# Substitutions in a nanobody designed against a Hibiscus protein

The target is suppressor of RPS4-RLD 1-like isoform X1 from Hibiscus syriacus.

Target sequence: MLQMLKEDPTNPGSLILRGTAYALQREPEAAIADFTKTIQSKPSAVEAWRRRGRAQATLRKFIETIEDLTAALGFEPDSADILHERDSFFNPSL

Starting nanobody (VHH), numbered sequentially along the chain: QVQLQESGGGLVQAGGSLRLSCAASGNEEDIRLMGWYRQAPGKEREFVAAITSSGITGYADSVKGRFTISRDNAKNTVYLQMNSLKPEDTAVYYCASYFWTYWGQGTQVTVSS

All structures and effects on binding described here are computed predictions, not measurements.

## 1. I56L and F99D

Together, I56L in CDR2 and F99D in CDR3 are predicted to be harmful. In the starting nanobody, I56 lies against target I66, E67, T70 and R86, while F99 covers target F62 and I63. The mutant cannot be placed reliably on the target, so its contacts are unknown. A carboxylate probably suits the nonpolar F62 and I63 poorly, although the different branching of leucine may also matter. The starting design remains the parent sequence.

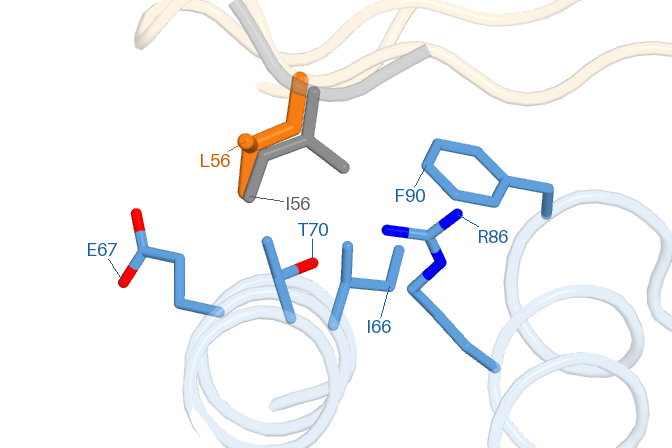
Binder I56L is shown with target I66, E67, T70, R86 and F90, with the old side chain gray, the new one orange and target residues blue. Only one of the repeated predictions is pictured each time, with dashes for its possible hydrogen bonds; some don't hold up in repeat predictions, and the text doesn't count them.

## 2. I56M and W100S

Predicted binding is weaker with I56M and W100S, and neither is kept. Binder W100, in CDR3, rests on P92 in a target loop, a common pairing of an aromatic ring with proline. No dependable complex emerges for the mutant. Serine may be too small to cover P92, and flexible methionine may fit the target's helical surface less snugly than isoleucine, but these effects cannot be separated.

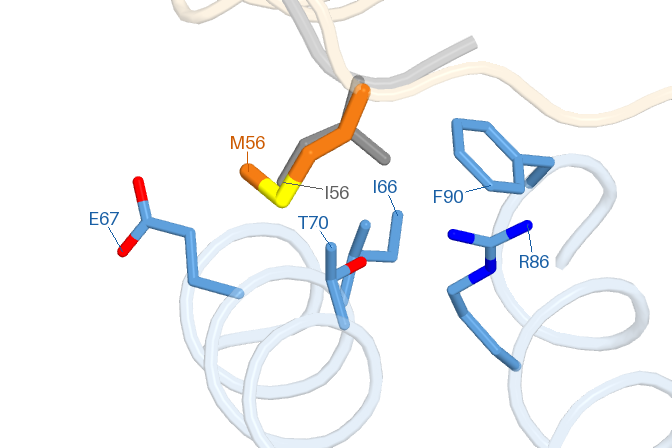
Binder I56M is shown with target I66, E67, T70, R86 and F90.

## 3. I56Y

On its own, I56Y is predicted to be very harmful and is discarded. The parent's isoleucine is compact and branched, and sits among target I66, E67, T70 and R86. Tyrosine brings a long, rigid ring and a hydroxyl group. The site plausibly cannot accommodate this shape, although the mutant's position is too uncertain to reveal a specific clash.

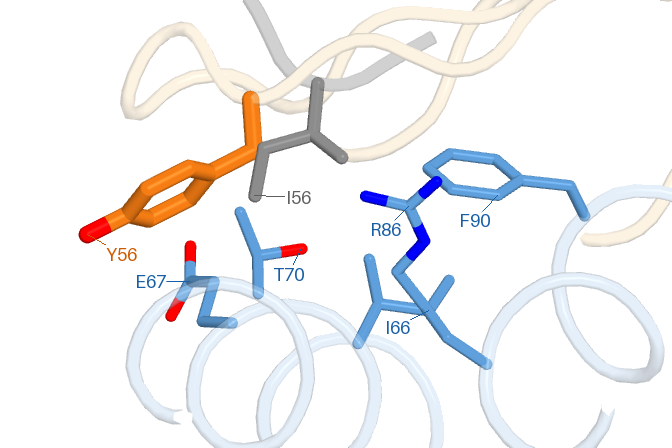
Binder I56Y appears alongside target I66, E67, T70, R86 and F90.

## 4. R32V and T57M

Combining R32V in CDR1 with T57M in CDR2 gives much weaker predicted binding, so the parent sequence stands. Binder R32 leans on target I63 and forms a salt bridge with target E64, whereas binder T57 only grazes target R86 and F90. The mutant has no well-defined binding mode. Valine cannot supply the salt bridge, which is a likely cost, and the longer methionine could also crowd the edge of the interface.

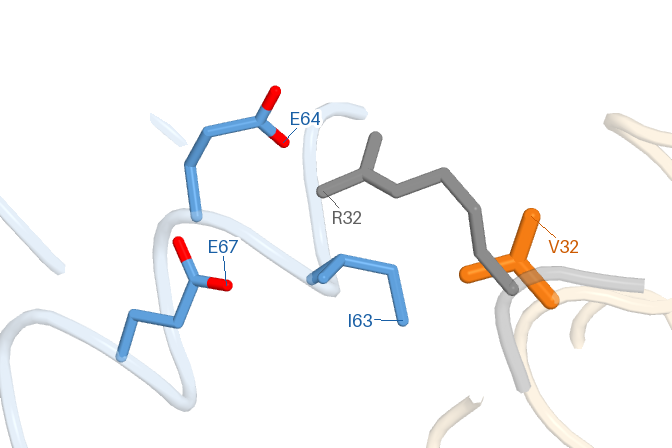
Binder R32V is shown with target I63, E64 and E67.

## 5. L33Y

The CDR1 substitution L33Y is predicted to be helpful and enters the parent sequence. Like leucine, tyrosine packs against target I63 and F90, but it also forms a hydrogen bond to the F90 backbone. Elsewhere, binder F99 gains contact with target F90, and binder W100 with target L94. The benefit probably comes from adding a polar anchor while preserving nonpolar packing, perhaps aided by a closer fit of CDR3.

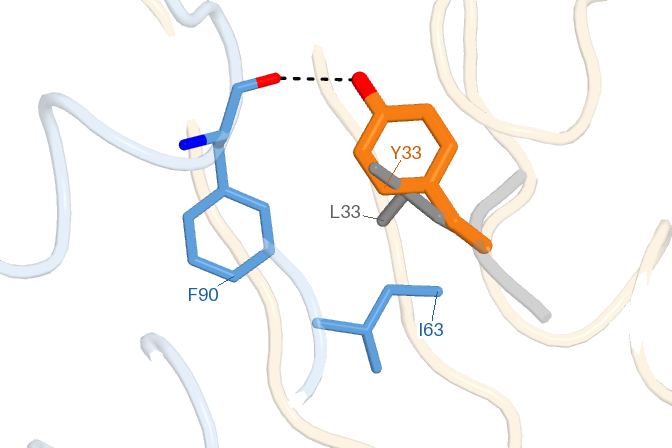
Binder L33Y is shown with target I63 and F90.

## 6. S54R, Y98K and F99Y

With S54R, Y98K and F99Y, predicted binding is stronger, and all three are carried forward. In CDR2, S54 scarcely reaches target E67, whereas arginine lies against it and forms a salt bridge. In CDR3, Y99 keeps the phenylalanine's contacts with target F62, F90 and P92, gives up I63, and adds a hydrogen bond to the target backbone at F89. Binder position 98 has no persistent target contact before or after, and binder A50 loses its packing against target F90. The new salt bridge and hydrogen bond are plausible sources of the gain, but neither is tested alone.

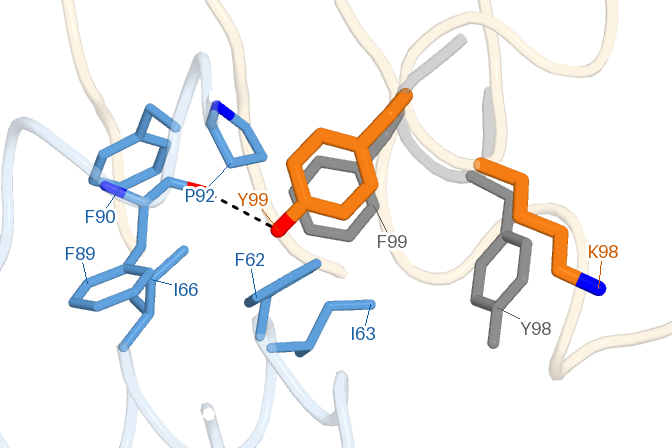
Binder F99Y and Y98K are shown with target F62, I63, I66, F89, F90 and P92.

## 7. Y99K

Y99K makes predicted binding much weaker and is not retained. The parent's tyrosine presents a broad ring to target F62, F90 and P92 while hydrogen bonding to the F89 backbone. With lysine, the nanobody finds no reliable placement. Exchanging a ring for a flexible, charged chain probably sacrifices packing and brings charge to a surface ill suited to it.

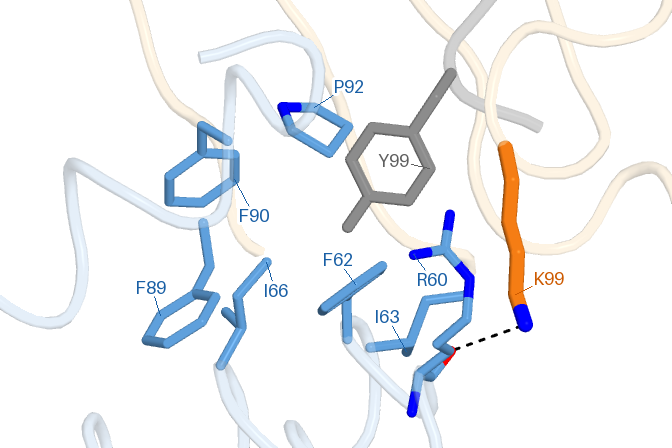
Binder Y99K appears with target R60, F62, I63, I66, F89, F90 and P92.

## 8. R54Y and G58F

The CDR2 pair R54Y and G58F is predicted to be very harmful, leaving the parent sequence unchanged. Binder R54 pairs with target E67, a charge interaction that tyrosine cannot reproduce. Binder G58 lies just within reach of target F90, where a phenyl ring may not have room. Either change could explain the result, and the modelled complex is too uncertain to distinguish them.

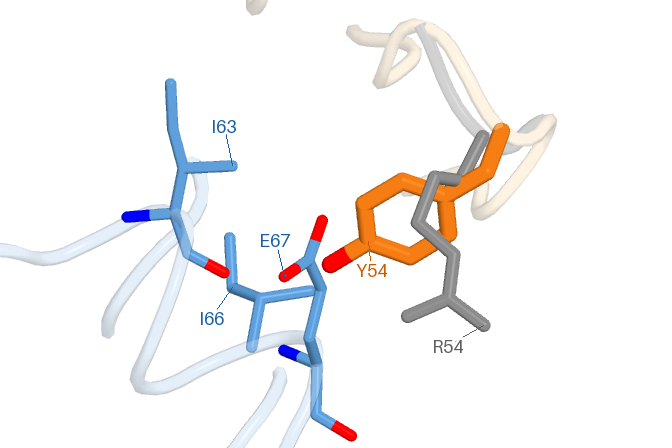
Binder R54Y is shown with target I63, I66 and E67, with the mutant superimposed on the parent's pose.

## 9. R54K and Y99G

Predicted binding is much weaker for the mutant carrying R54K and Y99G, which is set aside. Its contacts cannot be assigned with confidence. Lysine keeps the positive charge that binder R54 offers target E67, though with a different reach and geometry. Glycine removes the entire side chain that meets target F62, F90 and P92. That loss seems the likelier cause, given the result for Y99K, but R54K may contribute.

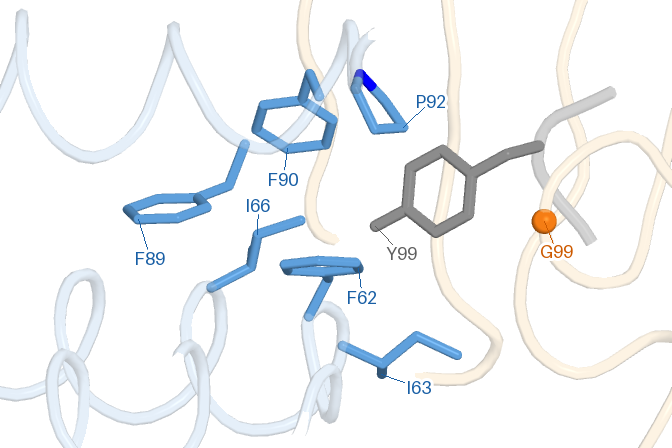
Binder Y99G is shown with target F62, I63, I66, F89, F90 and P92.

## 10. I31L and T57V

I31L in CDR1 and T57V in CDR2 are jointly predicted to be helpful, and the mutant becomes the parent sequence. Neither isoleucine nor leucine at binder position 31 makes lasting contact with the target. Binder T57 brushes target F90, and the similarly sized but nonpolar valine brushes both R86 and F90. These light contacts do little to explain the gain. Binder E29 no longer sits close to target E64, however, so relief of repulsion between negative charges may help indirectly.

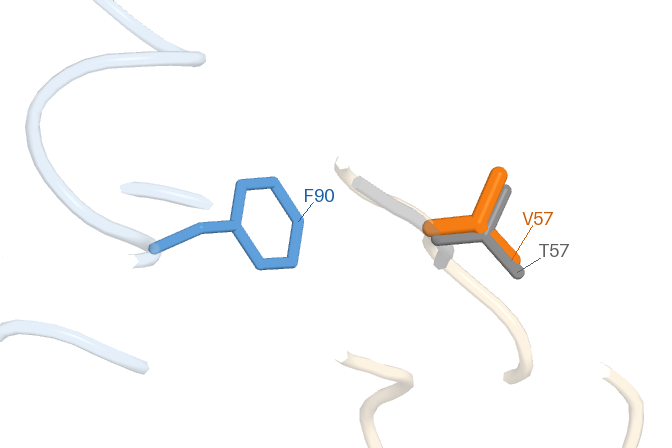
Binder T57V is shown with target F90.

## 11. R32Q

The single substitution R32Q gives weaker predicted binding and is dropped. In the parent, binder R32 contacts target I63 and now forms salt bridges with both E64 and E67. Glutamine preserves the I63 contact but, being neutral, loses the salt bridges. The comparison suggests that positive charge at this position contributes beyond packing alone.

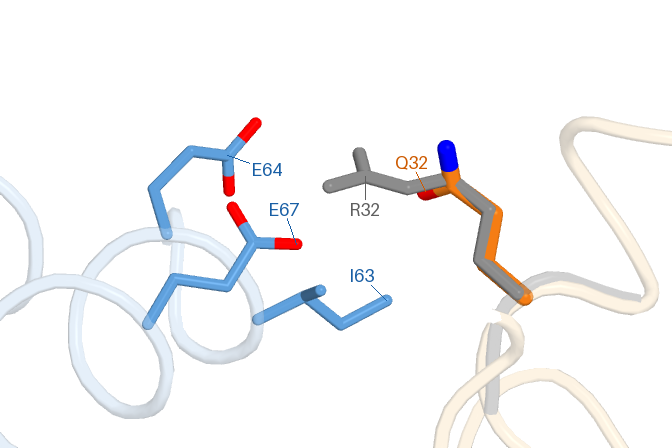
Binder R32Q appears alongside target I63, E64 and E67.

## 12. Y33H

Y33H is predicted to be very harmful, so tyrosine stays. Histidine retains the contact with target I63 and the hydrogen bond to the target F90 backbone, but no longer packs against F90. New contacts form between binder A50 and target F90 and between binder T52 and target I66, and binder W100 hydrogen bonds to target N91, yet these do not compensate. The smaller, more polar ring appears to be an inadequate partner for F90. Taken with L33Y, this suggests that the position is best served by packing and hydrogen bonding together.

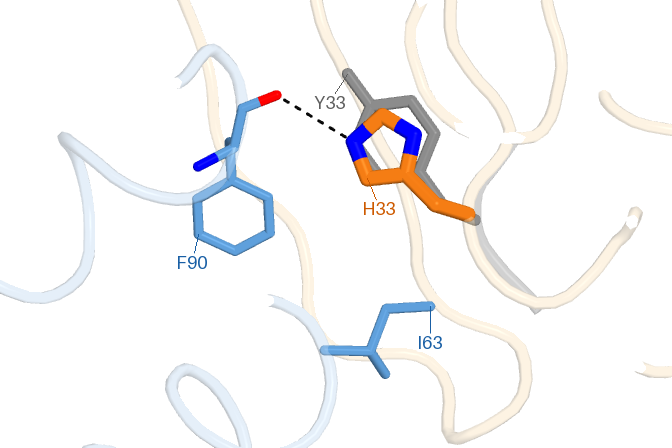
Binder Y33H is shown with target I63 and F90.

## 13. A50M and G58K

Introducing A50M and G58K into CDR2 makes predicted binding much weaker, and neither is adopted. Both parent residues are small and only skim target F90. The mutant yields no trustworthy arrangement of the two proteins. Longer side chains may crowd F90, and lysine would also bring a charge near its ring. The mutant containing G58F fits the crowding interpretation, although neither mutant isolates position 58.

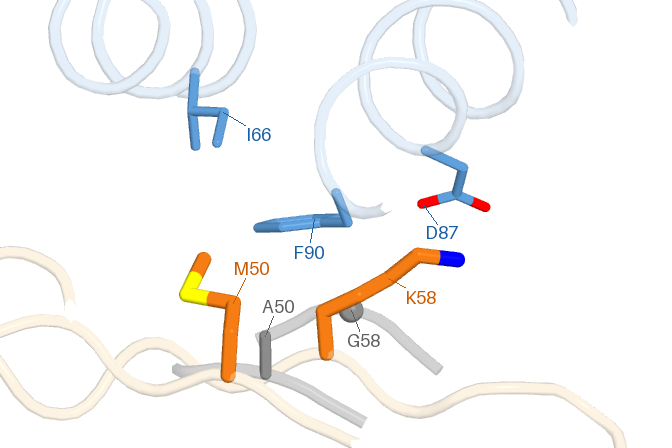
Binder G58K and A50M are shown with target I66, D87 and F90.

## 14. Y33S and I56L

Y33S with I56L is predicted to be very harmful and is not carried forward. Serine lacks the ring with which binder Y33 covers target I63 and F90, and is probably too short to reach the F90 backbone. Leucine reshapes binder position 56, where isoleucine now meets target F90 as well as I66, E67, T70 and R86. The mutant's orientation is unresolved, and the share of I56L in the loss remains unknown.

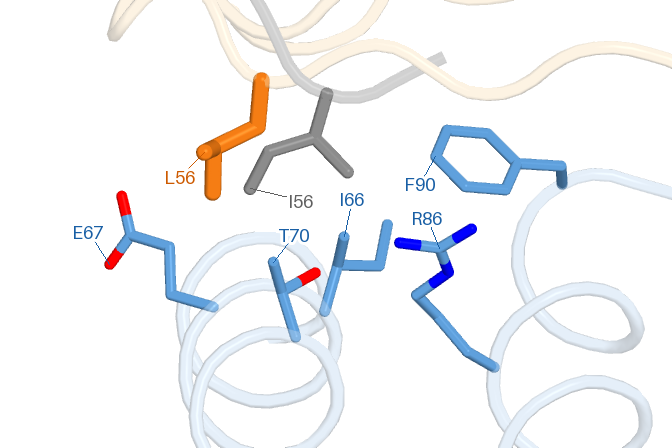
Binder I56L appears with target I66, E67, T70, R86 and F90.

## 15. Y33V and Y99W

Much weaker predicted binding follows from Y33V and Y99W, and the parent sequence is retained. Both binder tyrosines pack against target F90 and hydrogen bond to the target backbone, Y33 at F90 and Y99 at F89. Valine is short and has no polar side-chain group, while tryptophan is bulkier and holds its donor in a different position. Disruption of either anchor is plausible, but there is no reliable mutant complex to confirm it.

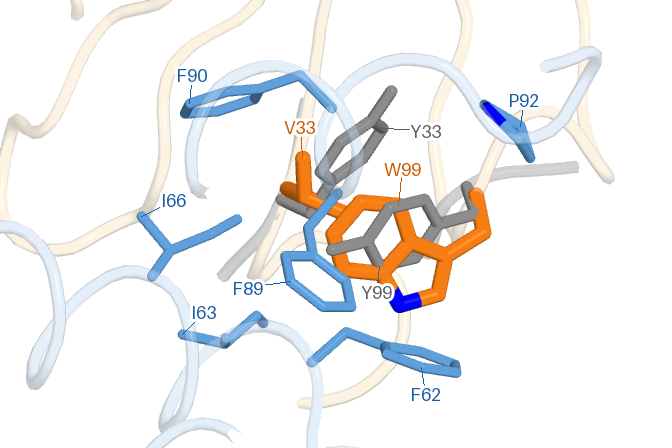
Binder Y99W and Y33V are shown with target F62, I63, I66, F89, F90 and P92.

## 16. T52V, I56D and Y99H

The combination of T52V, I56D and Y99H is predicted to be very harmful and is discarded. In CDR2, T52 only lightly touches target I63, I66 and F90, whereas valine settles against I63. Aspartate at binder position 56 keeps target T70 but loses I66, E67, R86 and F90. Binder H99 retains target F62, P92 and the hydrogen bond to the F89 backbone, but also loses F90. Reduced nonpolar packing, possibly with repulsion between the aspartate and target E67, may account for the result, though no substitution can be singled out.

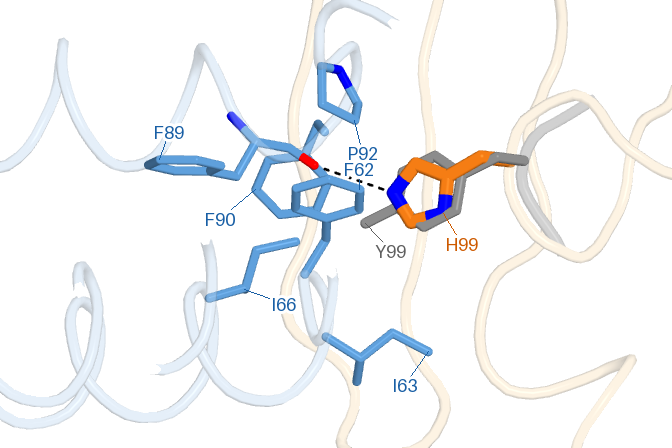
Binder Y99H is shown with target F62, I63, I66, F89, F90 and P92.

## Final design and target preferences

The best design is mutant 10, which carries I31L, L33Y, S54R, T57V, Y98K and F99Y. Its predicted binding is much stronger than that of the starting nanobody, and its interface is modelled with confidence.

Final sequence: QVQLQESGGGLVQAGGSLRLSCAASGNEEDLRYMGWYRQAPGKEREFVAAITSRGIVGYADSVKGRFTISRDNAKNTVYLQMNSLKPEDTAVYYCASKYWTYWGQGTQVTVSS

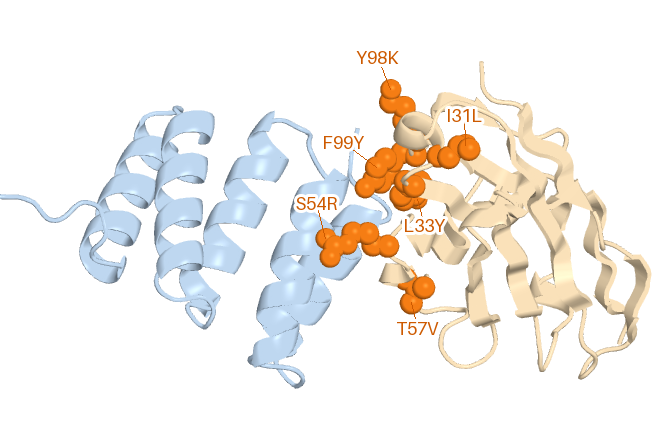
The final complex is shown with the target pale blue, the binder pale orange and side chains that differ from the start as orange spheres.

The predictions favor a binder that surrounds target F90 and covers the neighboring nonpolar F62, I63 and I66. Tyrosines at binder positions 33 and 99 suit this surface, combining ring packing with hydrogen bonds to the target backbone. Position 56 does best with compact, hydrophobic isoleucine among the residues tried. Binder W100 extends the packing to target P92 and L94, and framework F47, which is never varied, meets target F90 and N91.

Around this core, the predictions favor positive charges facing the target's acidic residues: binder R32 with target E64 and E67, binder R54 with target E67, and the unvaried framework K64 with target D87. They disfavor neutralizing binder position 32, replacing either tyrosine even with histidine, and putting a bulky ring at position 56. More tentatively, because the evidence comes from combined substitutions, they also argue against an acidic residue at binder position 56 and large side chains at positions 50 and 58.